Interviewer: The target is a cupin domain-containing protein from bacteria, and the binder is an antibody Fv made of a VH and a VL. Which surface of the target does the antibody cover? These are the sequences, with residues counted sequentially along each chain.

Target: MQDSFIKLTDFDKSAIYLTDYSGFSEWERHPAGDELVHVIEGETTLVLLNDGIESKNKLLSGEFLVVPQGVWHRFESPKGLKVLTITPPPTEHSIIKPG

Starting design: VH: QVQLVQSGAEVKKPGSSVKVSCKASGGLLSGQAIGWVRQAPGQGLEWVGSVLLSSGTANYARKFQGRVTITADKSSNIAYMELTSLRFEDTAVYYCARVLQLFRPGSSSSIPLGLDVWGQGTTVTVSS VL: QSALTQPPSASGSPGQSVTISCTGTYNDVGGLDFVSWYQQHAGKVPKLMIFEDSRRPSGVPDRFSGSKSGNTASLTVSGLQAEDEADYYCSSVGSNRKTLVFGGGTKLTVL

Here is the predicted structure of the unmutated complex.
């Protein structure tokens, strides 16, 4: 269980979230639009799948990345992460790496 | 870096209880889970259970259900494992370890992926 | 508590490859789940070598590799070195996905 998951506000057709992570997220994708991922504290390796191939993107405090619409991704943050996201609903989840 | 330091060795009589502590320090400890593994002399590793430091939610291996209580003090980042009604076969080294969690944002559940940081172990000897 | 079977021992010569198996002994749907592997030298604490079936934590040499097929997971140690002599344990997530289960361990000897 993460320490917090807070919807801060609506933003156009998305919502802004602030979330504490420690560990590894399930795979997620957002079929309705792009997602902004902005690391506030700690670090993450944000793993994106492009045609089944992993692209690992290390993000440190203050850095951000845009996850393109429909792209499966995963946070790998064993050292801890506080992250701000702008996320369009809905979110699809997968425990196993999508195929 | 996260480090785990355990309380010292214990000698106990059958029928008594033991409480082992595990202090986590270093790094961001928010959302961490601590697991407990034991190893009897000359034997393999055996899962006891785990606790989330933030919520105190615990899970126990079926073998220990009813005899073990695993707790956490969030303010001090100490996890505890208490084992009651001790038997000679409970003689073992008891390790705490950080559990790598797989989670879904907004969910209360997580899946343990492995144990990446280990305490030094606490020897518990049950002897009459 | 172990539903995982490992050979009690394995051996190889320096420079060779050795594979240690880990097989689920109960017929659960999906077989092994989220396999991890631990190395334990005599008198030392265990060390995580592989998690999530095949991932290496930072600092683990790439000559350690994990794989899984059906109900059997494998740890392969290539380029065998004297310091690889240790006990190796596999672990899988229990059926409720909240607990871990360990195999009985394999003593790897480097000849």
């Amino acid at each position: 269980m993460q320490d917090s998951f807070i919807k801060l506000t609506d933003f156009d057709k998305s919502a802004i979230y602030l979330t504490d992570y420690s560990g590894f997220s399930e795979w997620e994708r957002h079929p309705a639009g792009d997602e902004l991922v902005h690391v506030i504290e700690g670090e993450t390796t944000l793993v994106l799948l492009n045609d089944g191939i992993e692209s690992k993107n290390k993000l440190l405090s203050g850095e951000f990345l845009v996850v393109p619409q429909g792209v499966w991704h995963r946070f790998e943050s064993p050292k801890g992460l506080k992250v701000l996201t702008i996320t369009p609903p809905p979110t699809e989840h997968s425990i196993i790496k999508p195929g | 870096q996260v480090q785990l330091v355990q309380s010292g060795a214990e000698v106990k009589k059958p029928g008594s209880s033991v409480k082992v502590s595990c202090k986590a320090s270093g790094g961001l400890l928010s959302g961490q889970a601590i697991g407990w593994v034991r190893q009897a002399p000359g034997q393999g590793l055996e899962w006891v259970g785990s606790v989330l430091l933030s919520s105190g939610t615990a899970n126990y291996a079926r073998k220990f259900q009813g005899r073990v209580t695993i707790t956490a003090d969030k303010s001090s980042n100490i996890a505890y494992m208490e084992l009651t009604s001790l038997r000679f076969e409970d003689t073992a080294v008891y390790y705490c370890a950080r559990v790598l969690q797989l989670f879904r944002p907004g969910s209360s559940s997580s899946i343990p992926l492995g144990l990446d940081v280990w305490g030094q172990g606490t020897t518990v000897t049950v002897s009459s | 508590q172990s539903a995982l079977t490992q050979p009690p021992s394995a051996s190889g010569s320096p420079g060779q490859s050795v594979t240690i198996s880990c097989t689920g002994t109960y017929n659960d749907v999906g077989g092994l789940d989220f396999v991890s592997w631990y190395q334990q030298h005599a008198g030392k604490v265990p060390k995580l070598m592989i998690f999530e079936d095949s991932r290496r934590p930072s600092g683990v040499p790439d000559r350690f590799s994990g794989s899984k097929s059906g109900n059997t997971a494998s740890l392969t140690v290539s380029g065998l070195q004297a310091e690889d002599e240790a006990d190796y344990y596999c672990s899988s997530v229990g059926s409720n996905r909240k607990t871990l289960v360990f195999g009985g361990g394999t003593k790897l000897t480097v000849l």

Designer: It covers a face built from strands and loops. The target's Phe5, Tyr21 and Phe24 give it greasy, aromatic patches, and Ile95 adds another near the chain's end. Charge surrounds them: Asp3, Glu26 and Glu76 are acidic, Lys56 and Arg74 basic. In the starting model, VH Phe103 in CDR-H3 packs against the target from Tyr21 to Ser25, VH Arg104 forms a salt bridge with Glu26, and VH Leu113 packs on Phe24. On the VL side, Phe34 rests on Ile95, Phe51 on Phe24, and Glu52 pairs with Arg74. Structures and outcomes alike are computed: they say how good an interface is predicted to be, and no experiment stands behind them.

Interviewer: Take CDR-H3 of VH, with arginine in place of Gln101. What does that change do?

Designer: It is predicted to boost binding, so this variant becomes the parent. Gln101 holds Phe24 of the target only through a backbone-to-backbone hydrogen bond. Arg101 keeps that bond and adds a salt bridge with the target's Asp3. In exchange, VH Ser30 and Ser54 lose their hydrogen bonds to Asp3. The likely reason for the gain is charge: a positive side chain suits an acidic neighbor.

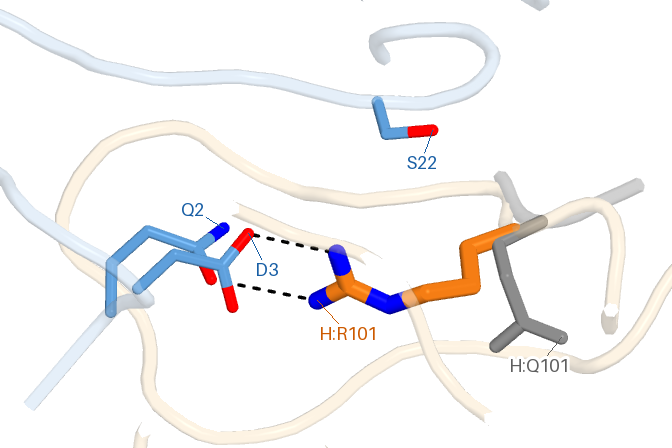
Arginine in place of VH Gln101, with the old side chain in gray, the new one in orange, and the target's Gln2, Asp3 and Ser22 in blue. These views use one predicted model apiece and draw its polar contacts as dashes; the text goes by what most predictions agree on, which may be fewer bonds.

Interviewer: Next door, what about glutamine in place of Leu102 in VH?

Designer: By the score it is level with the parent, which stays as it is. Leu102 packs on the target's Phe24 and Ser25. Gln102 packs on Glu26 instead, and its side chain hydrogen-bonds to the backbone of Ile95, while VH Ile111 comes to rest on Ile95. Some contacts go, including that of VH Phe103 with Ser25. My inference is that the new polar contact roughly pays for the greasy one given up.

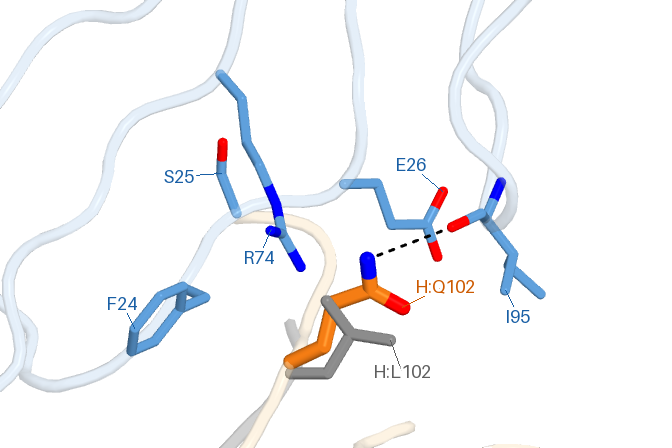
Glutamine in place of VH Leu102, shown with the target's Phe24, Ser25, Glu26, Arg74 and Ile95.

Interviewer: And phenylalanine in place of Pro105, also in CDR-H3 of VH?

Designer: No real shift in affinity is expected, and the parent is unchanged. Pro105 touches the target's Tyr21 and Glu28. Phe105 keeps both and spreads onto Phe5, Thr19, Ser25 and Phe75. A large aromatic ring plausibly fits this partly aromatic patch, yet the extra contact earns nothing by the score here. The only listed loss is VH Ser30 packing on Asp20, and the contacts don't explain why the result is flat.

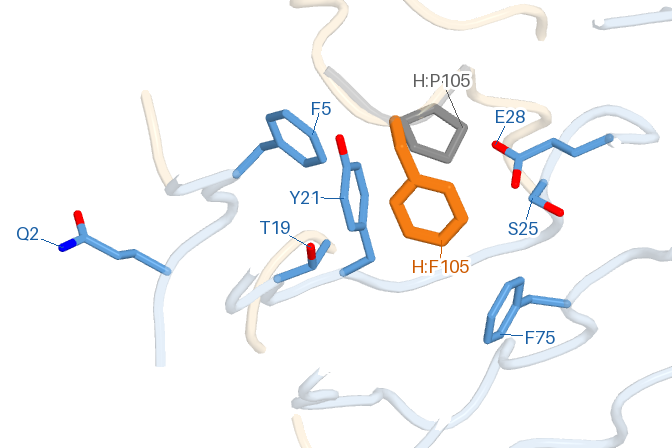
Phenylalanine in place of VH Pro105, shown with target residues including Phe5, Thr19, Tyr21, Glu28 and Phe75.

Interviewer: Moving to CDR-H1 of VH, how does lysine in place of Gly31 fare?

Designer: It is inferior by the score, so the parent stands. Gly31 makes only slight contact with the target's Asp3 and Ser22. Lys31 does far more on paper: it packs on Asp20, Tyr21 and Ser22, forms a salt bridge with Asp20, and its backbone hydrogen-bonds to Ser22. VH Ser30 stops packing on Asp20, and VH Pro105 leaves Glu28. Those losses look small beside the gains, so the contacts don't account for the drop. A new salt bridge is no guarantee of a better prediction.

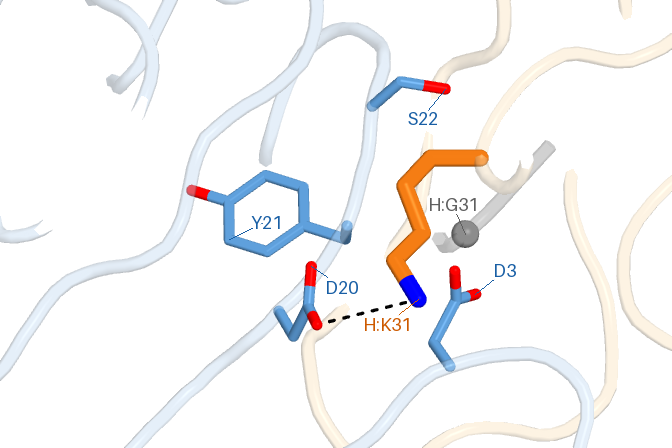
Lysine in place of VH Gly31, shown with the target's Asp3, Asp20, Tyr21 and Ser22.

Interviewer: Now two changes together in CDR-H3 of VH: isoleucine in place of Ser108 and lysine in place of Leu113.

Designer: The pair is predicted to diminish binding severely, and it is not carried forward. In the parent, Ser108 only grazes the target's Met1 and Gln2, while Leu113 packs on Phe24. The model cannot place either new side chain with confidence, so there are no new contacts to read. Putting a charged lysine where leucine meets an aromatic ring is a plausible cause, but the two changes are never separated.

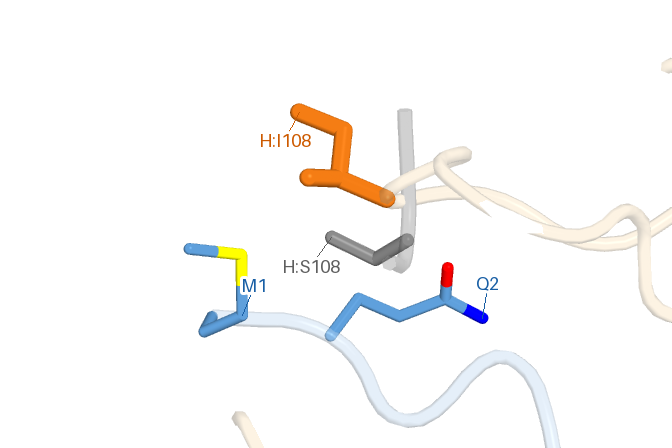
Isoleucine in place of VH Ser108, one of the two changes in this variant, shown with the target's Met1 and Gln2.

Interviewer: Back at Gly31 in VH, what does threonine do in its place?

Designer: It neither gains nor loses appreciably by the score, and the parent remains. Thr31 packs on the target's Asp20 and Tyr21, and its side chain hydrogen-bonds to the backbone of Tyr21. VH Gln32 and Arg101 also pick up hydrogen bonds, to the backbones of Pro78 and Ser22. Against that, VH Ser30 loses its hold on Asp20. The trade seems close to even, and the smaller, uncharged threonine is at least tolerated where lysine is not.

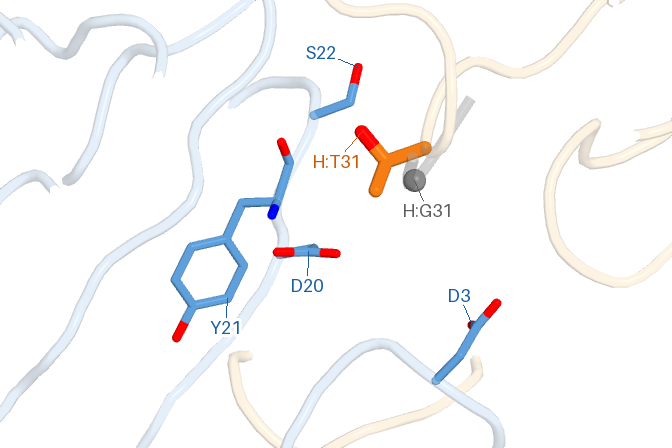
Threonine in place of VH Gly31, shown with the target's Asp3, Asp20, Tyr21 and Ser22.

Interviewer: What about asparagine in place of Phe103, in the middle of CDR-H3 of VH?

Designer: A large loss of affinity is expected, and the parent keeps its phenylalanine. Phe103 packs on the target's Tyr21, Ser22, Gly23, Phe24 and Ser25. Asn103 packs only on Tyr21, though it gains hydrogen bonds to Asp3 and Tyr21. The backbone bonds with Phe24 and Glu26 survive, so what disappears is mostly side-chain packing. The likely lesson is that a small polar group cannot replace the bulk of an aromatic ring here.

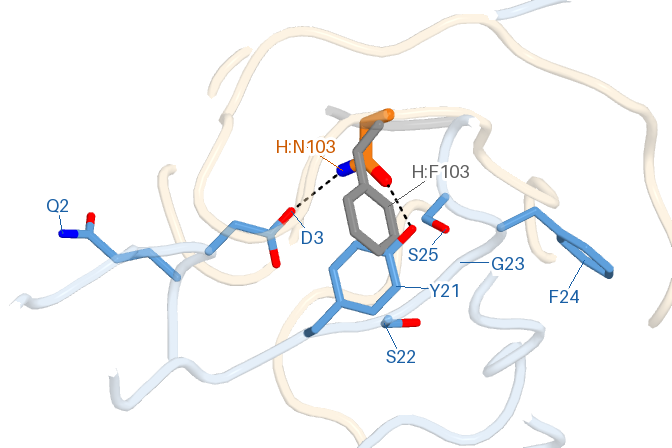
Asparagine in place of VH Phe103, shown with target residues including Asp3, Tyr21, Ser22, Phe24 and Ser25.

Interviewer: Two familiar changes now come together in VH: glutamine in place of Leu102 and phenylalanine in place of Pro105. What happens?

Designer: Together they are superior by the score, and this variant becomes the new parent. Gln102 packs on the target's Glu26 and Ile95, with its side chain hydrogen-bonded to the backbone of Ile95. Phe105 covers Phe5, Thr19, Tyr21, Ser25 and Phe75. VH Arg101 also gains a hydrogen bond to the backbone of Ser22, and VH Ile111 packs on Ile95. Lost are contacts of VH Leu28 with Glu41, Ser30 with Asp20 and Gln32 with Ser22. Each change alone is neutral on the same parent, so the benefit belongs to the pair. Perhaps polar and aromatic contacts complement each other here.

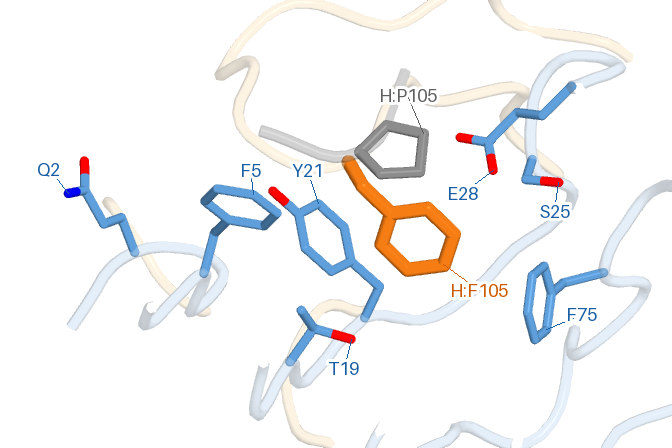
Phenylalanine in place of VH Pro105, one of the two changes in this variant, shown with target residues including Phe5, Thr19, Tyr21 and Phe75.

Interviewer: On that new parent, threonine replaces Gly31 in VH while leucine replaces Phe51 in the VL framework. How does the pair do?

Designer: Much worse: it is predicted to weaken binding heavily, and the parent holds. Thr31 packs on the target's Asp20, Tyr21 and Ser22 and hydrogen-bonds to Ser22. Leu51 still packs on Phe24, as Phe51 does. VH Ile111 loses Ile95, although several other VH residues gain contacts. Threonine alone is neutral on the earlier parent, which throws suspicion on the loss of the VL aromatic ring, but this background differs and the contacts don't settle it.

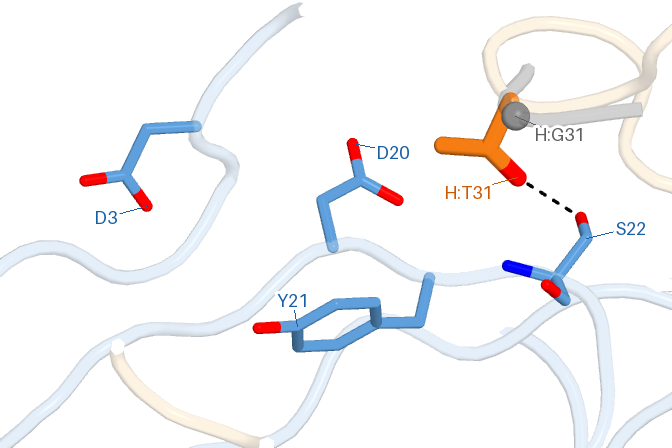
Threonine in place of VH Gly31, one of the two changes in this variant, shown with the target's Asp3, Asp20, Tyr21 and Ser22.

Interviewer: What does asparagine do in place of Ser55, in CDR-H2 of VH?

Designer: Affinity is expected to stay about where it is, and so does the parent. Neither Ser55 nor Asn55 makes a steady contact with the target. A modest swap of one polar side chain for another, away from any firm contact, plausibly has little to alter.

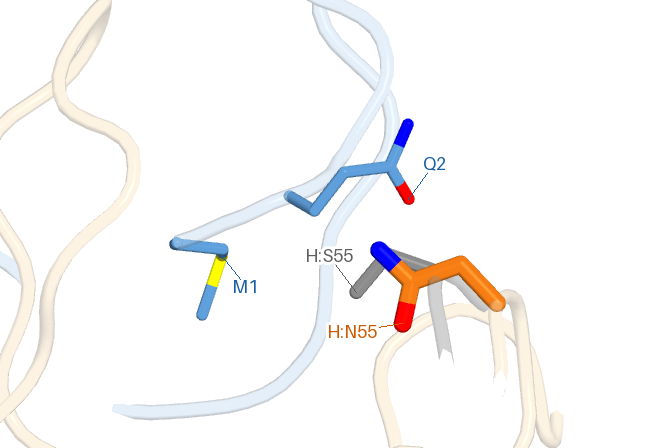
Asparagine in place of VH Ser55, shown with the target's Met1 and Gln2.

Interviewer: Then another VH pair: asparagine in place of Gln32 in CDR-H1, and histidine in place of Arg104 in CDR-H3.

Designer: By the score this variant is far inferior, so both original residues stay. In the parent, the side chain of Gln32 hydrogen-bonds to the backbone of the target's Pro78. Arg104 packs on Glu26 and His93 and forms a salt bridge with Glu26. Neither replacement can be placed reliably. Histidine is smaller and less dependably charged than arginine, so a weakened pairing with Glu26 is a reasonable suspect, but the two changes are not told apart.

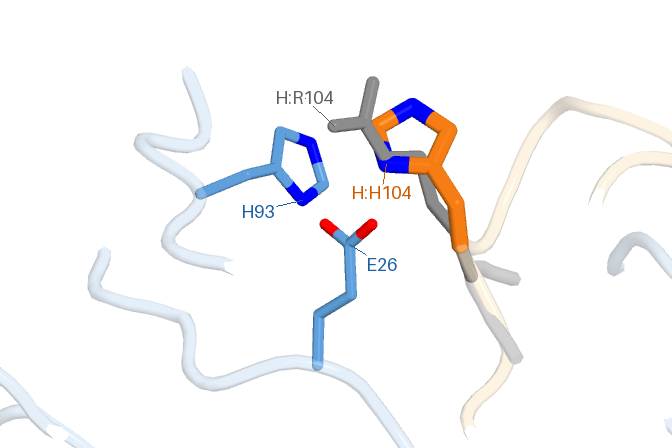
Histidine in place of VH Arg104, one of the two changes in this variant, shown with the target's Glu26 and His93.

Interviewer: Threonine in place of VH Gly31 returns, this time with aspartate in place of Ser95 in CDR-L3 of VL. Any different?

Designer: This pair is also expected to reduce affinity, though less drastically than the one with the VL leucine. The parent carries on. Thr31 again packs on the target's Asp20, Tyr21 and Ser22, with hydrogen bonds to Tyr21 and Ser22. Position 95 of VL has no steady target contact before or after. VH Ile111 gives up Ile95. That is a thin explanation for the drop, and neither change can be blamed alone.

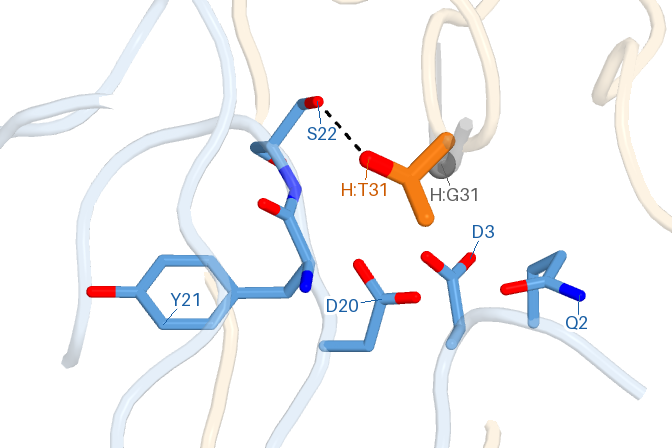
Threonine in place of VH Gly31, one of the two changes in this variant, shown with target residues including Asp20, Tyr21 and Ser22.

Interviewer: What if lysine replaces Arg101 and arginine replaces Gln102, side by side in VH?

Designer: Binding is predicted to drop sharply, and the parent is kept. Lys101 retains the backbone bond with the target's Phe24 but loses both the salt bridge with Asp3 and the hydrogen bond to the backbone of Ser22. Arg102 packs on Ser25 and Glu26, gives up Ile95, and lies close to the like-charged Arg74. VH Ile111 and VL Phe34 also leave Ile95. Lost pairing at one position and repulsion at the other both fit, and their shares are unknown.

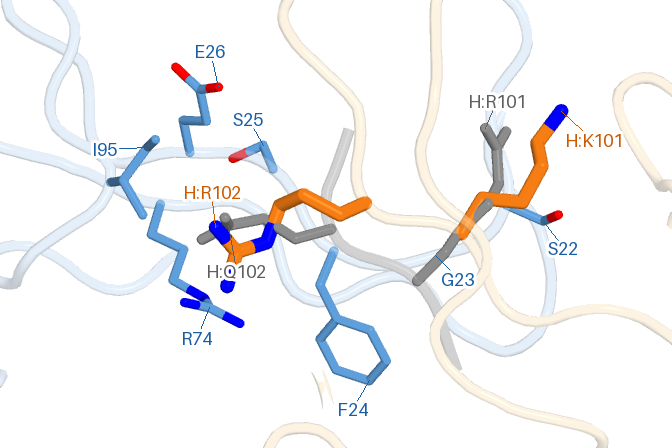
Lysine in place of VH Arg101 and arginine in place of VH Gln102, shown with target residues including Ser22, Phe24, Glu26, Arg74 and Ile95.

Interviewer: And tyrosine in place of Ser30 together with leucine in place of Gly106, both in VH?

Designer: The score places this pair below the parent, which goes forward unaltered. Ser30 and Gly106 each offer a backbone hydrogen bond, to the target's Ser22 and Tyr21 respectively. Tyr30 keeps backbone bonding to Ser22, packs on Asp20 and Tyr21, and hydrogen-bonds to Glu41. Leu106 packs on Phe5 and Tyr17, but the backbone bond to Tyr21 is gone. That loss may matter, yet the contacts overall look richer and don't explain the decline.

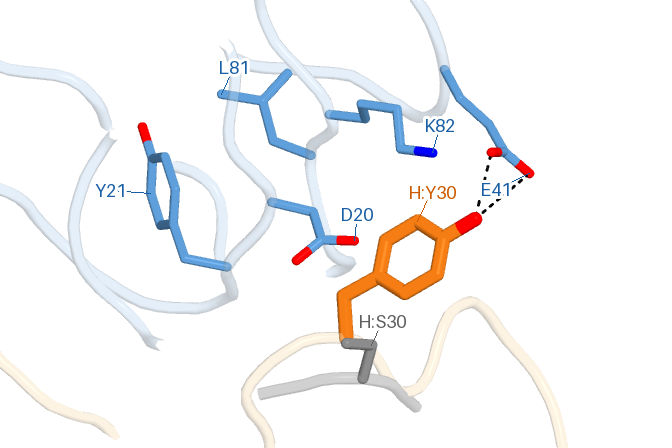
Tyrosine in place of VH Ser30, one of the two changes in this variant, shown with target residues including Asp20, Tyr21 and Glu41.

Interviewer: In CDR-H1 of VH, what does glutamine do in place of Leu28?

Designer: It is expected to enhance affinity, and it becomes the parent. Leu28 packs on the target's Gly80, whereas Gln28 makes only slight contact with Lys79. The clearer gains lie elsewhere: VH Gln102 now packs on Ser25 and hydrogen-bonds to Arg74. A polar side chain may simply be more at ease beside Lys79 than a greasy one, but the local contacts don't show how the change helps Gln102.

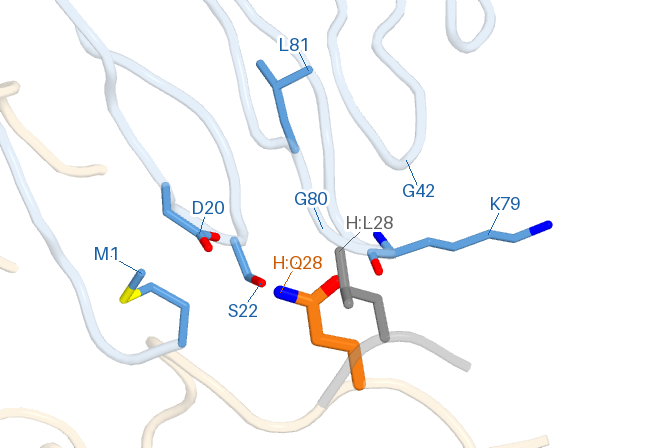
Glutamine in place of VH Leu28, shown with target residues including Asp20, Lys79 and Gly80.

Interviewer: Where does that leave the design overall?

Designer: That variant is the overall best, and it is predicted to bind far better than the starting design. It carries four changes, all in VH: glutamine in place of Leu28, arginine in place of Gln101, glutamine in place of Leu102 and phenylalanine in place of Pro105.

Final design: VH: QVQLVQSGAEVKKPGSSVKVSCKASGGQLSGQAIGWVRQAPGQGLEWVGSVLLSSGTANYARKFQGRVTITADKSSNIAYMELTSLRFEDTAVYYCARVLRQFRFGSSSSIPLGLDVWGQGTTVTVSS VL: QSALTQPPSASGSPGQSVTISCTGTYNDVGGLDFVSWYQQHAGKVPKLMIFEDSRRPSGVPDRFSGSKSGNTASLTVSGLQAEDEADYYCSSVGSNRKTLVFGGGTKLTVL

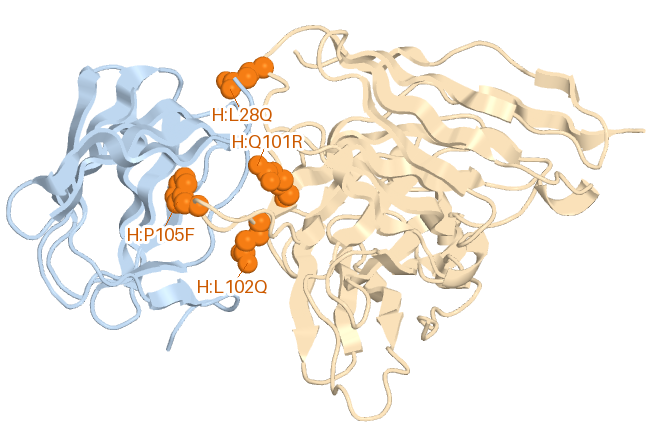
The whole final complex, with the target in pale blue, the binder in pale orange, and the changed side chains as orange spheres.

Interviewer: So what does this target want from a binder?

Designer: The predictions favor a CDR-H3 that mixes aromatic bulk with well-placed charge. At VH 103, keep phenylalanine against the stretch from Tyr21 to Ser25; asparagine there is heavily penalized. At VH 101, arginine suits Asp3. At VH 102, a neutral polar glutamine can reach Ile95 and Arg74, and it pays off alongside phenylalanine at 105, which covers Phe5, Tyr21 and Phe75. Neither of those two helps alone.

Some advice is less certain, because changes came in pairs. It seems wise to keep arginine at VH 104 for Glu26, leucine at VH 113 and phenylalanine at VL 51 for Phe24, and to avoid extra positive charge at VH 102 near Arg74. At VH 28, glutamine is favored over leucine. At VH 31, glycine remains the safest choice: lysine is predicted to hurt, and threonine is neutral at best. The wider caution is that added contacts don't reliably bring a better prediction, and whether any of these designs truly binds is unknown.